# Redesigning a minibinder against ribonuclease VapC

The target is ribonuclease VapC from Pseudomonadota, and the sequence shown may be one domain of it.

Target sequence: MSAYIDTSALAKCYIREPRSLDVLDWVDAQDEVATSPLTLVEFRCVLARRRRAQQIDLQLERVALAEFDRDVQATAWRIQQDASSLFVEARQLIDLIPELPLRALDALHLAYARHYGAVSFATADKHQADAARALGIPVFTFY

Starting minibinder: MLEEEIDRVVEEVRRILEENKGEDVEEAAEKVLRYLKKQPIEVTFSGLFYDKQLKVFKEVRGEEFKKLFFKVYRRLRYIKLKKYQQ

Every structure, contact and ranking described here comes from a structure prediction model; no assay has measured any of it.

## Y73R/R74L/R75E

We start on the binder's helix 5, with three neighbours changed at once. In the parent, binder Tyr73 hydrogen-bonds to target Glu67 and Arg70. Binder Arg74 packs against target Leu24 and Val27 and forms a salt bridge with Asp28. Binder Arg75 packs on Leu24 and pairs with Asp25 and Asp28. The changes bring in an arginine, a leucine and a glutamate.

This candidate ranks worse, and the parent stays. The model no longer places the binder with confidence, so there are no new contacts to read. A likely reason is charge: two arginines that face target aspartates are gone, and Glu75 is itself negative. The three changes can't be separated.

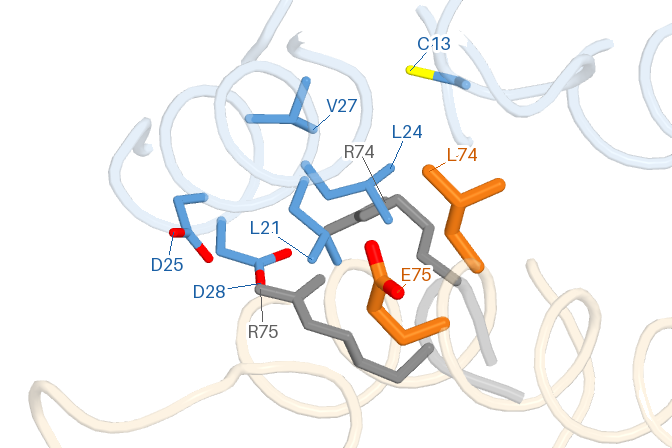
R74L and R75E laid onto the parent's pose, with old side chains gray, new ones orange, and target residues including Leu24, Asp25, Val27 and Asp28 blue. The close-ups each come from a single predicted structure, whose polar contacts are dashed; the description keeps to bonds found in a majority of the models.

## K67N/R74A

Next, two changes on the same helix. Binder Lys67 forms a salt bridge with target Asp31, and binder Arg74 has the contacts we just met: Leu24, Val27 and Asp28. Asparagine is neutral, and alanine is both neutral and small.

By the score this candidate is inferior to the parent, which we keep. Again the predicted placement is too uncertain to yield contacts. Both changes remove a positive charge that faces a target aspartate, which probably matters, though we can't say which one costs more.

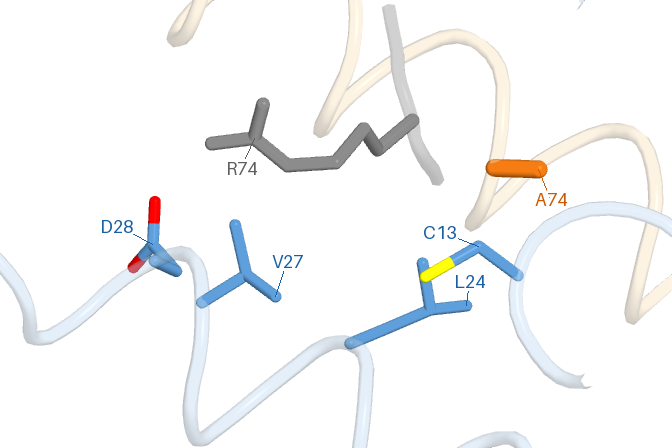
R74A beside target residues Leu24, Val27 and Asp28.

## K58I/L81F/Q85H

Binder Lys58, on helix 4, has no steady contact with the target. Binder Leu81 and Gln85 sit toward the end of helix 5. Leu81 packs on target Tyr14, Ile15 and Arg16. Gln85 packs on Ile15, Arg16 and Leu60, and its side chain hydrogen-bonds to the backbone of Arg16. The candidate puts isoleucine, phenylalanine and histidine in their places.

There is a predicted loss, and the parent carries on. With no dependable pose, the contacts don't explain it. One possibility is that the larger Phe81 and the differently shaped His85 fit less well around Arg16.

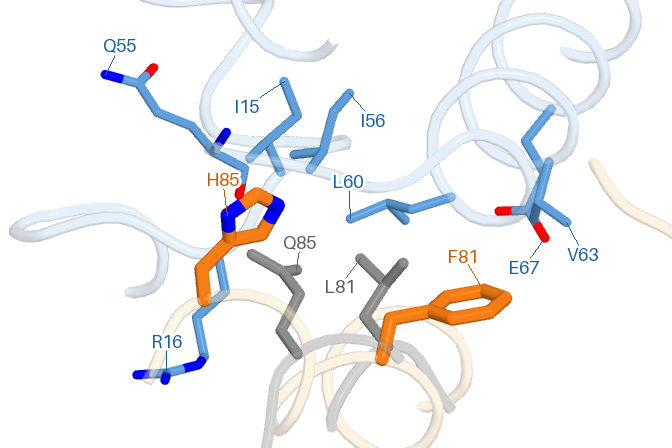
L81F and Q85H near target residues Ile15, Arg16, Leu60 and Val63.

## L54F/Y73F/R75G

Here binder Leu54, on helix 4, touches nothing steadily on the target. Tyr73 hydrogen-bonds to target Glu67 and Arg70, and Arg75 packs on Leu24 while pairing with Asp25 and Asp28. The first two positions become phenylalanine and the third becomes glycine.

The candidate ranks worse than the parent, so none of the three is carried forward. The model gives no trustworthy pose. Glycine has no side chain with which to answer the two aspartates, so R75G is a reasonable suspect, but this candidate alone can't prove it.

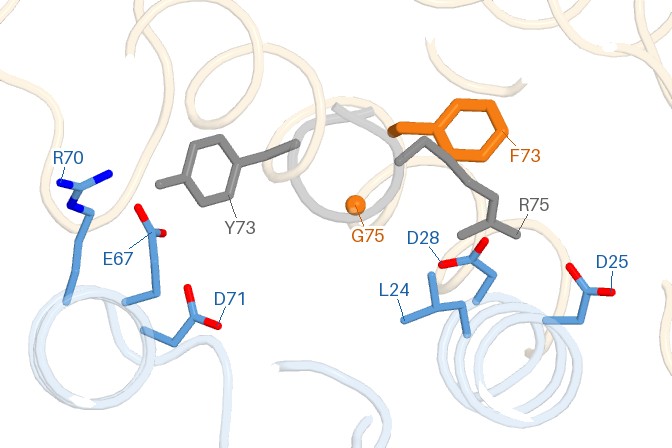
R75G and Y73F laid onto the parent's pose, with target residues Leu24, Asp25, Asp28, Glu67 and Arg70.

## V25I/Q39E/L54F

L54F returns in new company. Binder Val25 on helix 2, Gln39 in a loop and Leu54 on helix 4 all lack a steady target contact in the parent.

This one is far superior by the score, and it becomes the new parent with all three changes. Phe54 now packs on target Ala74. Elsewhere, binder Phe45 gains packing on Val63, and binder Tyr50 packs on Arg70 and hydrogen-bonds to Asp71, while binder Tyr84 loses its contact with Val63. The larger aromatic ring at position 54 may help by reaching Ala74. Ile25 and Glu39 still touch nothing, yet they could act within the binder, so the credit stays shared.

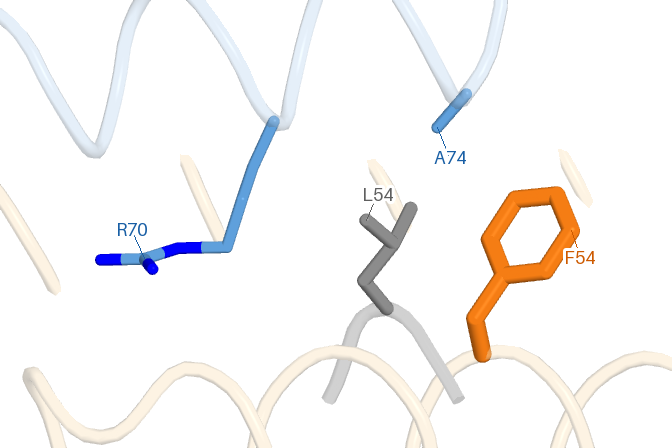
L54F beside target residues Arg70 and Ala74.

## F70V/Y84R

Both changes are on helix 5. In the new parent, binder Phe70 packs on target Ala74, Thr75 and Ala76, and binder Tyr84 packs on Gln59 and Leu60. Valine is a smaller hydrophobic residue; arginine brings a positive charge.

The predicted loss is large, and the parent stays. Val70 keeps only Ala76. Arg84 finds a salt bridge with target Asp57 and still packs on Gln59, but its contact with Leu60 is gone. The new salt bridge evidently doesn't make up for what the pair gives away, and lost hydrophobic contact is the likeliest cost.

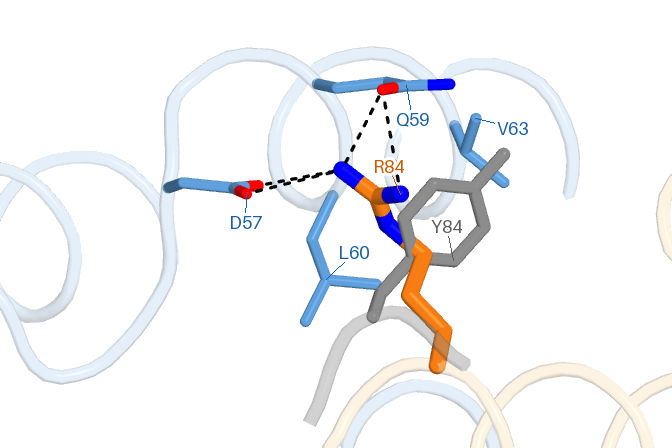
Y84R with target residues Asp57, Gln59, Leu60 and Val63.

## Y73F/Y84L

Position 84 is changed again, this time to leucine, together with Y73F. In this parent, binder Tyr73 only grazes target Glu67, and Tyr84 lies against Gln59 and Leu60.

The candidate ranks better and becomes the parent. Leu84 packs on Gln59, Leu60 and also Val63, while Phe73 has no steady target contact. An aliphatic side chain plausibly suits Leu60 and Val63, but Y73F came along too, so the gain belongs to the pair. Notice that L54F and Y73F have now each appeared in an improved design. That makes R75G look like the more probable problem in their earlier joint outing, though the backgrounds differ.

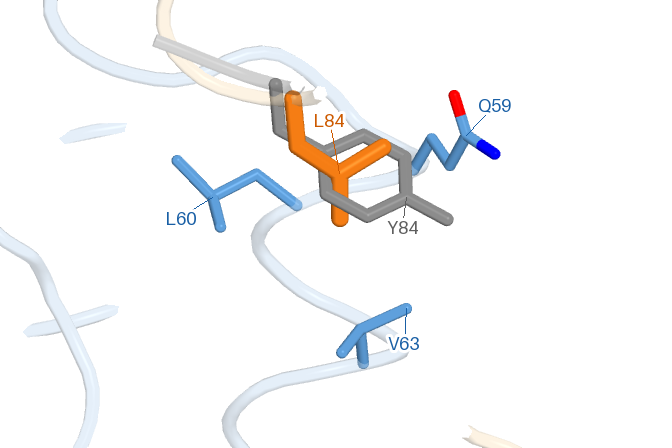
Y84L against target residues Gln59, Leu60 and Val63.

## K67G/Q85R

In the current parent, the side chain of binder Lys67 hydrogen-bonds to the backbone of target Asp28. Binder Gln85 packs on Ile15, Arg16 and Leu60 and hydrogen-bonds to the backbone of Arg16. The changes are to glycine and arginine.

By the score the candidate is far inferior, and the parent holds. Gly67 makes no steady contact, and Arg85 ends up near target Arg16, positive beside positive. Binder Phe45 also loses its contacts with Glu67 and Arg70, and binder Lys82 its packing on Arg16. Charge repulsion at position 85 is a likely contributor, alongside the missing Lys67 side chain.

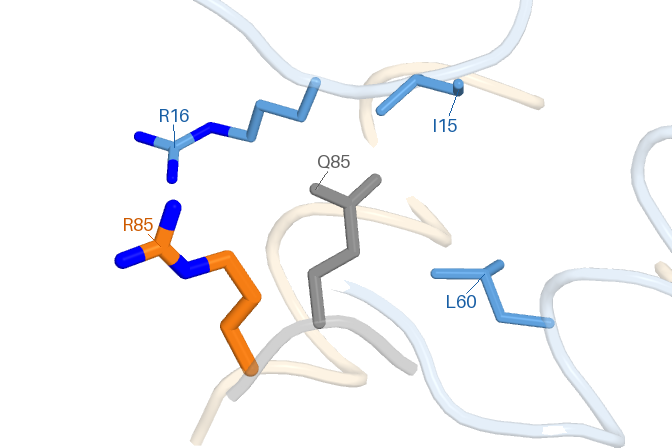
Q85R near target residues Ile15, Arg16 and Leu60.

## R75I/K82M

Binder Arg75 still packs on target Leu24 and bridges to Asp25 and Asp28. Binder Lys82 packs on target Arg16 despite carrying the same charge. Both become uncharged hydrophobic residues.

A large predicted loss follows, and we keep the parent. Ile75 has no steady contact at all, whereas Met82 still packs on Arg16. Phe45 loses its contacts with Glu67 and Arg70, and Arg74 its packing on Leu24. Removing the positive charge opposite two aspartates is the plainest explanation, though K82M isn't cleared.

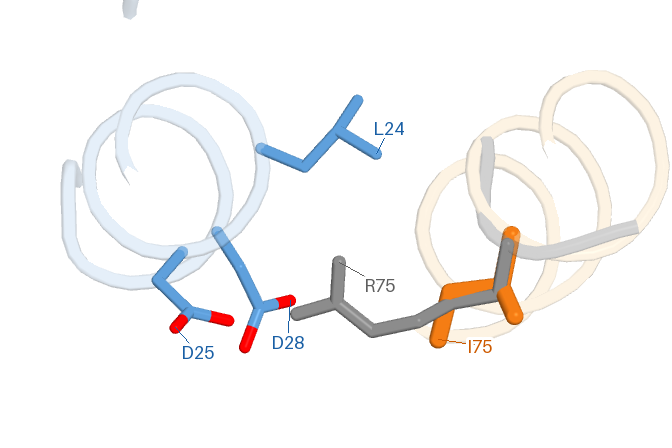
R75I beside target residues Leu24, Asp25 and Asp28.

## K71Y/R75V/Y78W

Three changes along helix 5. Binder Lys71 forms a salt bridge with target Asp28, and Arg75 has its usual aspartate partners. Binder Tyr78 packs on Arg16, Ser20, Leu21 and Leu24, and its backbone hydrogen-bonds to Arg16.

This candidate ranks far worse; the parent remains. Tyr71 packs on Asp28 but can't form the salt bridge, and Val75 touches nothing steadily. Trp78 retains all four packing partners. Phe45's contacts with Glu67 and Arg70 disappear, as does Leu81's with Ile15. The loss of two positive charges is the likely driver, with the part played by Trp78 unresolved.

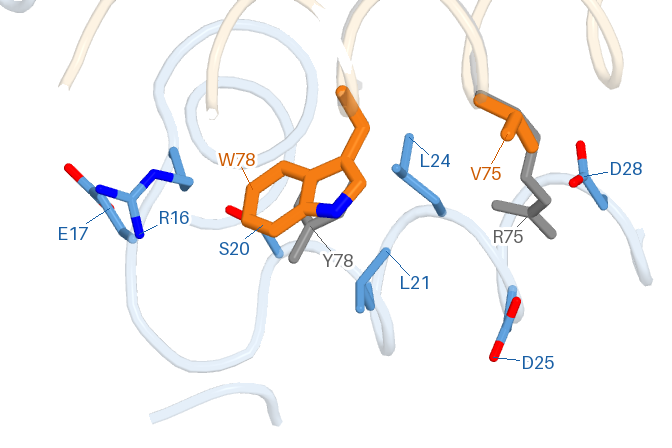
Y78W and R75V near target residues Arg16, Leu21, Leu24, Asp25 and Asp28.

## R77L/Q85M

Binder Arg77 packs on target Tyr14 and Glu67 and forms salt bridges with Glu67 and Asp71. Gln85 keeps its place around Ile15, Arg16 and Leu60. Leucine and methionine replace them.

The candidate is far inferior by the score, so the parent continues. Its placement is too uncertain to show new contacts. Leucine can't pair with the two acidic residues, and methionine is a poor substitute for glutamine's hydrogen bond; either could matter.

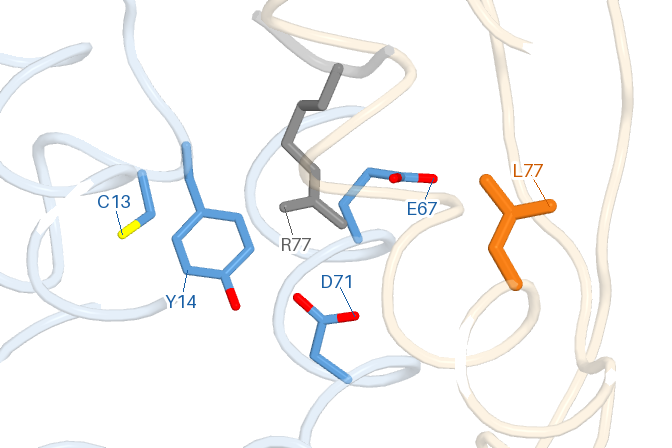
R77L laid onto the parent's pose, with target residues Tyr14, Glu67 and Asp71.

## Y50W/K71Y/Y78A

Binder Tyr50, on helix 4, packs on target Arg70 and Ala74 and hydrogen-bonds to Asp71. Lys71 pairs with Asp28, and Tyr78 covers Arg16, Ser20, Leu21 and Leu24. They become tryptophan, tyrosine and alanine.

We see a large predicted loss, and nothing is carried forward. No reliable pose emerges. Alanine is far too small to replace tyrosine's packing, and K71Y again gives up a charge facing Asp28, so there are at least two suspects.

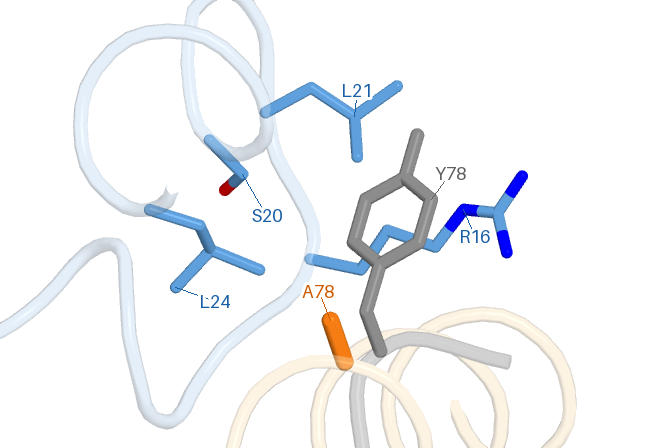
Y78A laid onto the parent's pose, with target residues Arg16, Ser20, Leu21 and Leu24.

## I79D/L84R

Binder Ile79 merely brushes target Arg16, while Leu84 packs on Gln59, Leu60 and Val63. Aspartate and arginine come in.

The result ranks worse, and the parent stays. Asp79 makes no steady contact. Arg84 hydrogen-bonds to and packs on Gln59, but loses Leu60 and Val63. Lys71 gains packing on Asp28, while Phe45 loses Glu67 and Arg70, and Tyr78 its backbone hydrogen bond to Arg16. A charged side chain seems a poor match for Leu60 and Val63, as in the earlier arginine candidate.

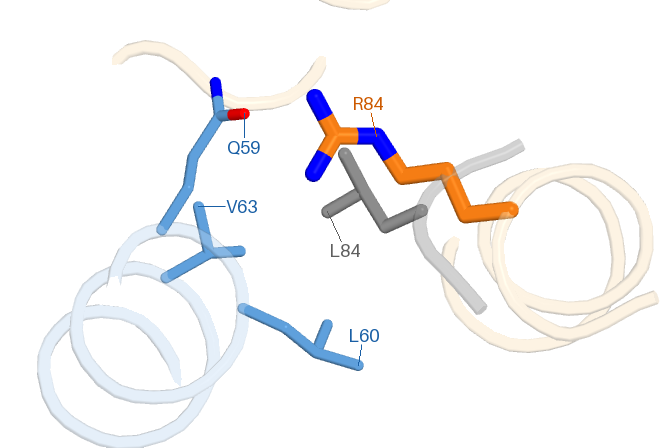
L84R with target residues Gln59, Leu60 and Val63.

## F70Y/Q85M

Binder Phe70 packs on target Ala74, Thr75 and Ala76; Gln85 holds the Arg16 backbone. Tyrosine keeps the ring but adds a hydroxyl, and methionine is tried again at 85.

The candidate ranks far worse than the parent, which we retain. The model commits to no clear pose. The added polarity near two alanines may be unwelcome, and the glutamine hydrogen bond is again at risk.

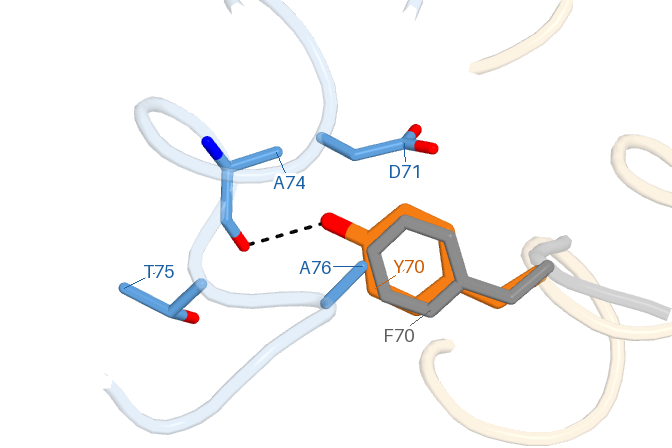
F70Y near target residues Ala74, Thr75 and Ala76.

## R77M/Q85F

The same two positions as in R77L/Q85M, with different replacements. Arg77 faces target Glu67 and Asp71, and Gln85 sits by Ile15, Arg16 and Leu60.

The predicted loss is large once more, and the parent is unchanged. Contacts can't be read with confidence. Methionine, like leucine, lacks the charge to answer the acids, and phenylalanine can't replace glutamine's side-chain hydrogen bond.

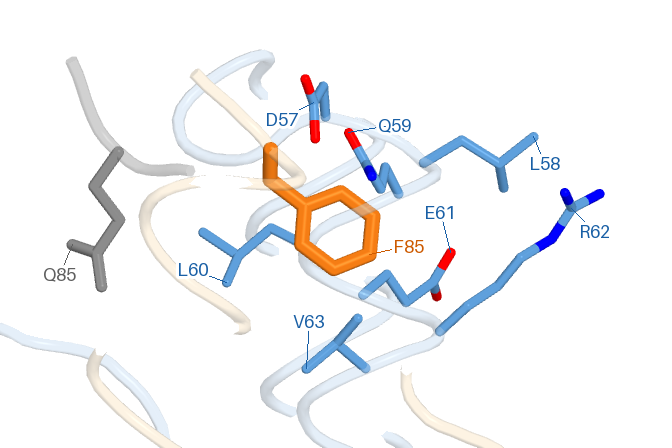
Q85F laid onto the parent's pose, with target residues including Gln59, Leu60 and Val63.

## K67S/R74Q/R75Q

Three positive residues become neutral but polar. Lys67 hydrogen-bonds to the backbone of target Asp28, Arg74 pairs with Asp28 and packs on Leu24 and Val27, and Arg75 pairs with Asp25 and Asp28.

By the score this is far inferior, and the parent stands. No dependable pose results. Polarity alone apparently isn't enough here; positive charge is the obvious thing missing.

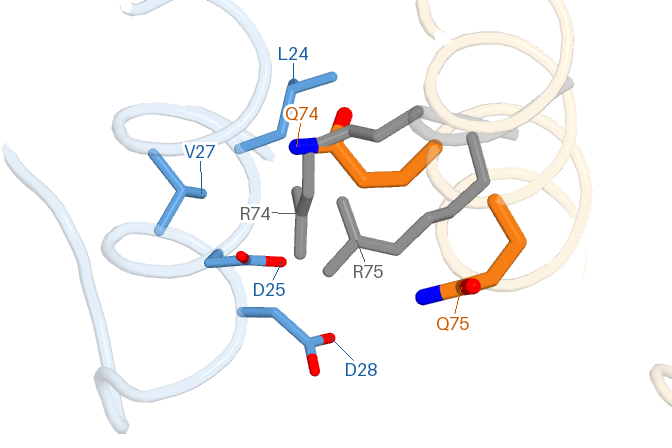
R74Q and R75Q with target residues Leu24, Asp25, Val27 and Asp28.

## I41S/F45N/I79T

Binder Ile41 and Phe45 lie on helix 3. Ile41 barely reaches target Gln59. Phe45 packs on Val63 and Glu67, and its backbone hydrogen-bonds to Arg70. Ile79 grazes Arg16. All three become smaller or more polar.

The candidate ranks far worse, and the parent is kept. Its pose is unclear. Losing the aromatic packing of Phe45 is the likeliest cost, since the other two touch the target so lightly, but the changes aren't isolated.

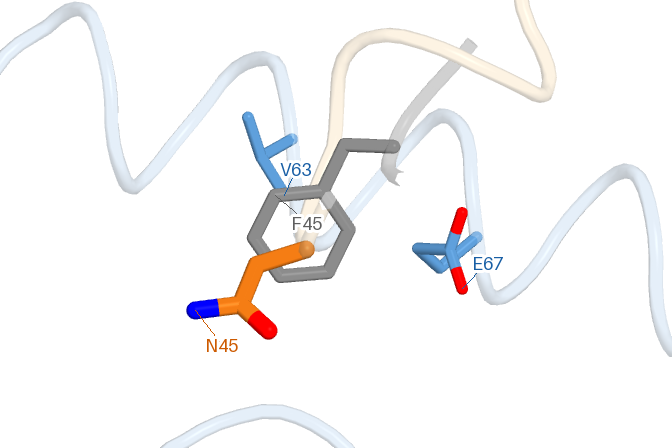
F45N laid onto the parent's pose, with target residues Val63 and Glu67.

## The design that stands

The overall best is the parent we now hold: the start plus V25I/Q39E/L54F and then Y73F/Y84L. It ranks far better than the start, and its predicted interface is confident.

Final design: MLEEEIDRVVEEVRRILEENKGEDIEEAAEKVLRYLKKEPIEVTFSGLFYDKQFKVFKEVRGEEFKKLFFKVFRRLRYIKLKKLQQ

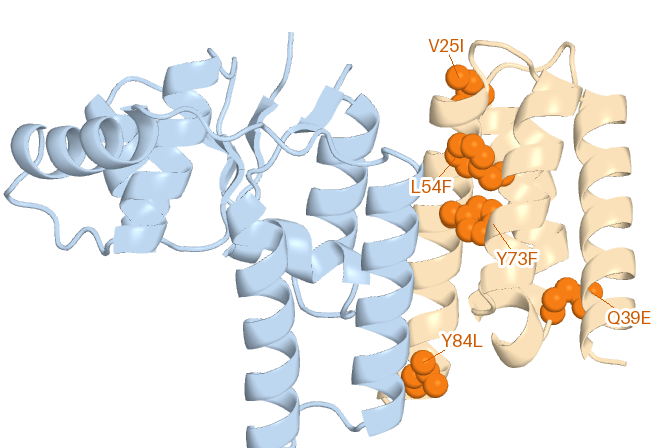
The whole final complex, with the target pale blue, the binder pale orange, and side chains that differ from the start shown as orange spheres.

## What this target wants from a binder

The predictions favor a positively charged helix 5 facing the target's acids. Keep arginine at 74, 75 and 77 and lysine at 67 and 71, opposite target Asp25, Asp28, Glu67 and Asp71. Every neutral or negative replacement tried there sits in a losing candidate, except that none was tested alone.

Around target Arg16, they favor glutamine at 85, where histidine, arginine, methionine and phenylalanine all appear in losses. They also favor keeping Tyr78 and Leu81, on thinner evidence. Avoid adding positive charge beside Arg16.

For the hydrophobic patches, the predictions favor leucine at 84 against Leu60 and Val63, and phenylalanine at 45, 54 and 70, near Val63 and Ala74 to Ala76. Arginine at 84 loses twice, even when it finds a polar partner. Tyr50 is worth keeping beside Arg70 and Asp71, though its one replacement came in a group.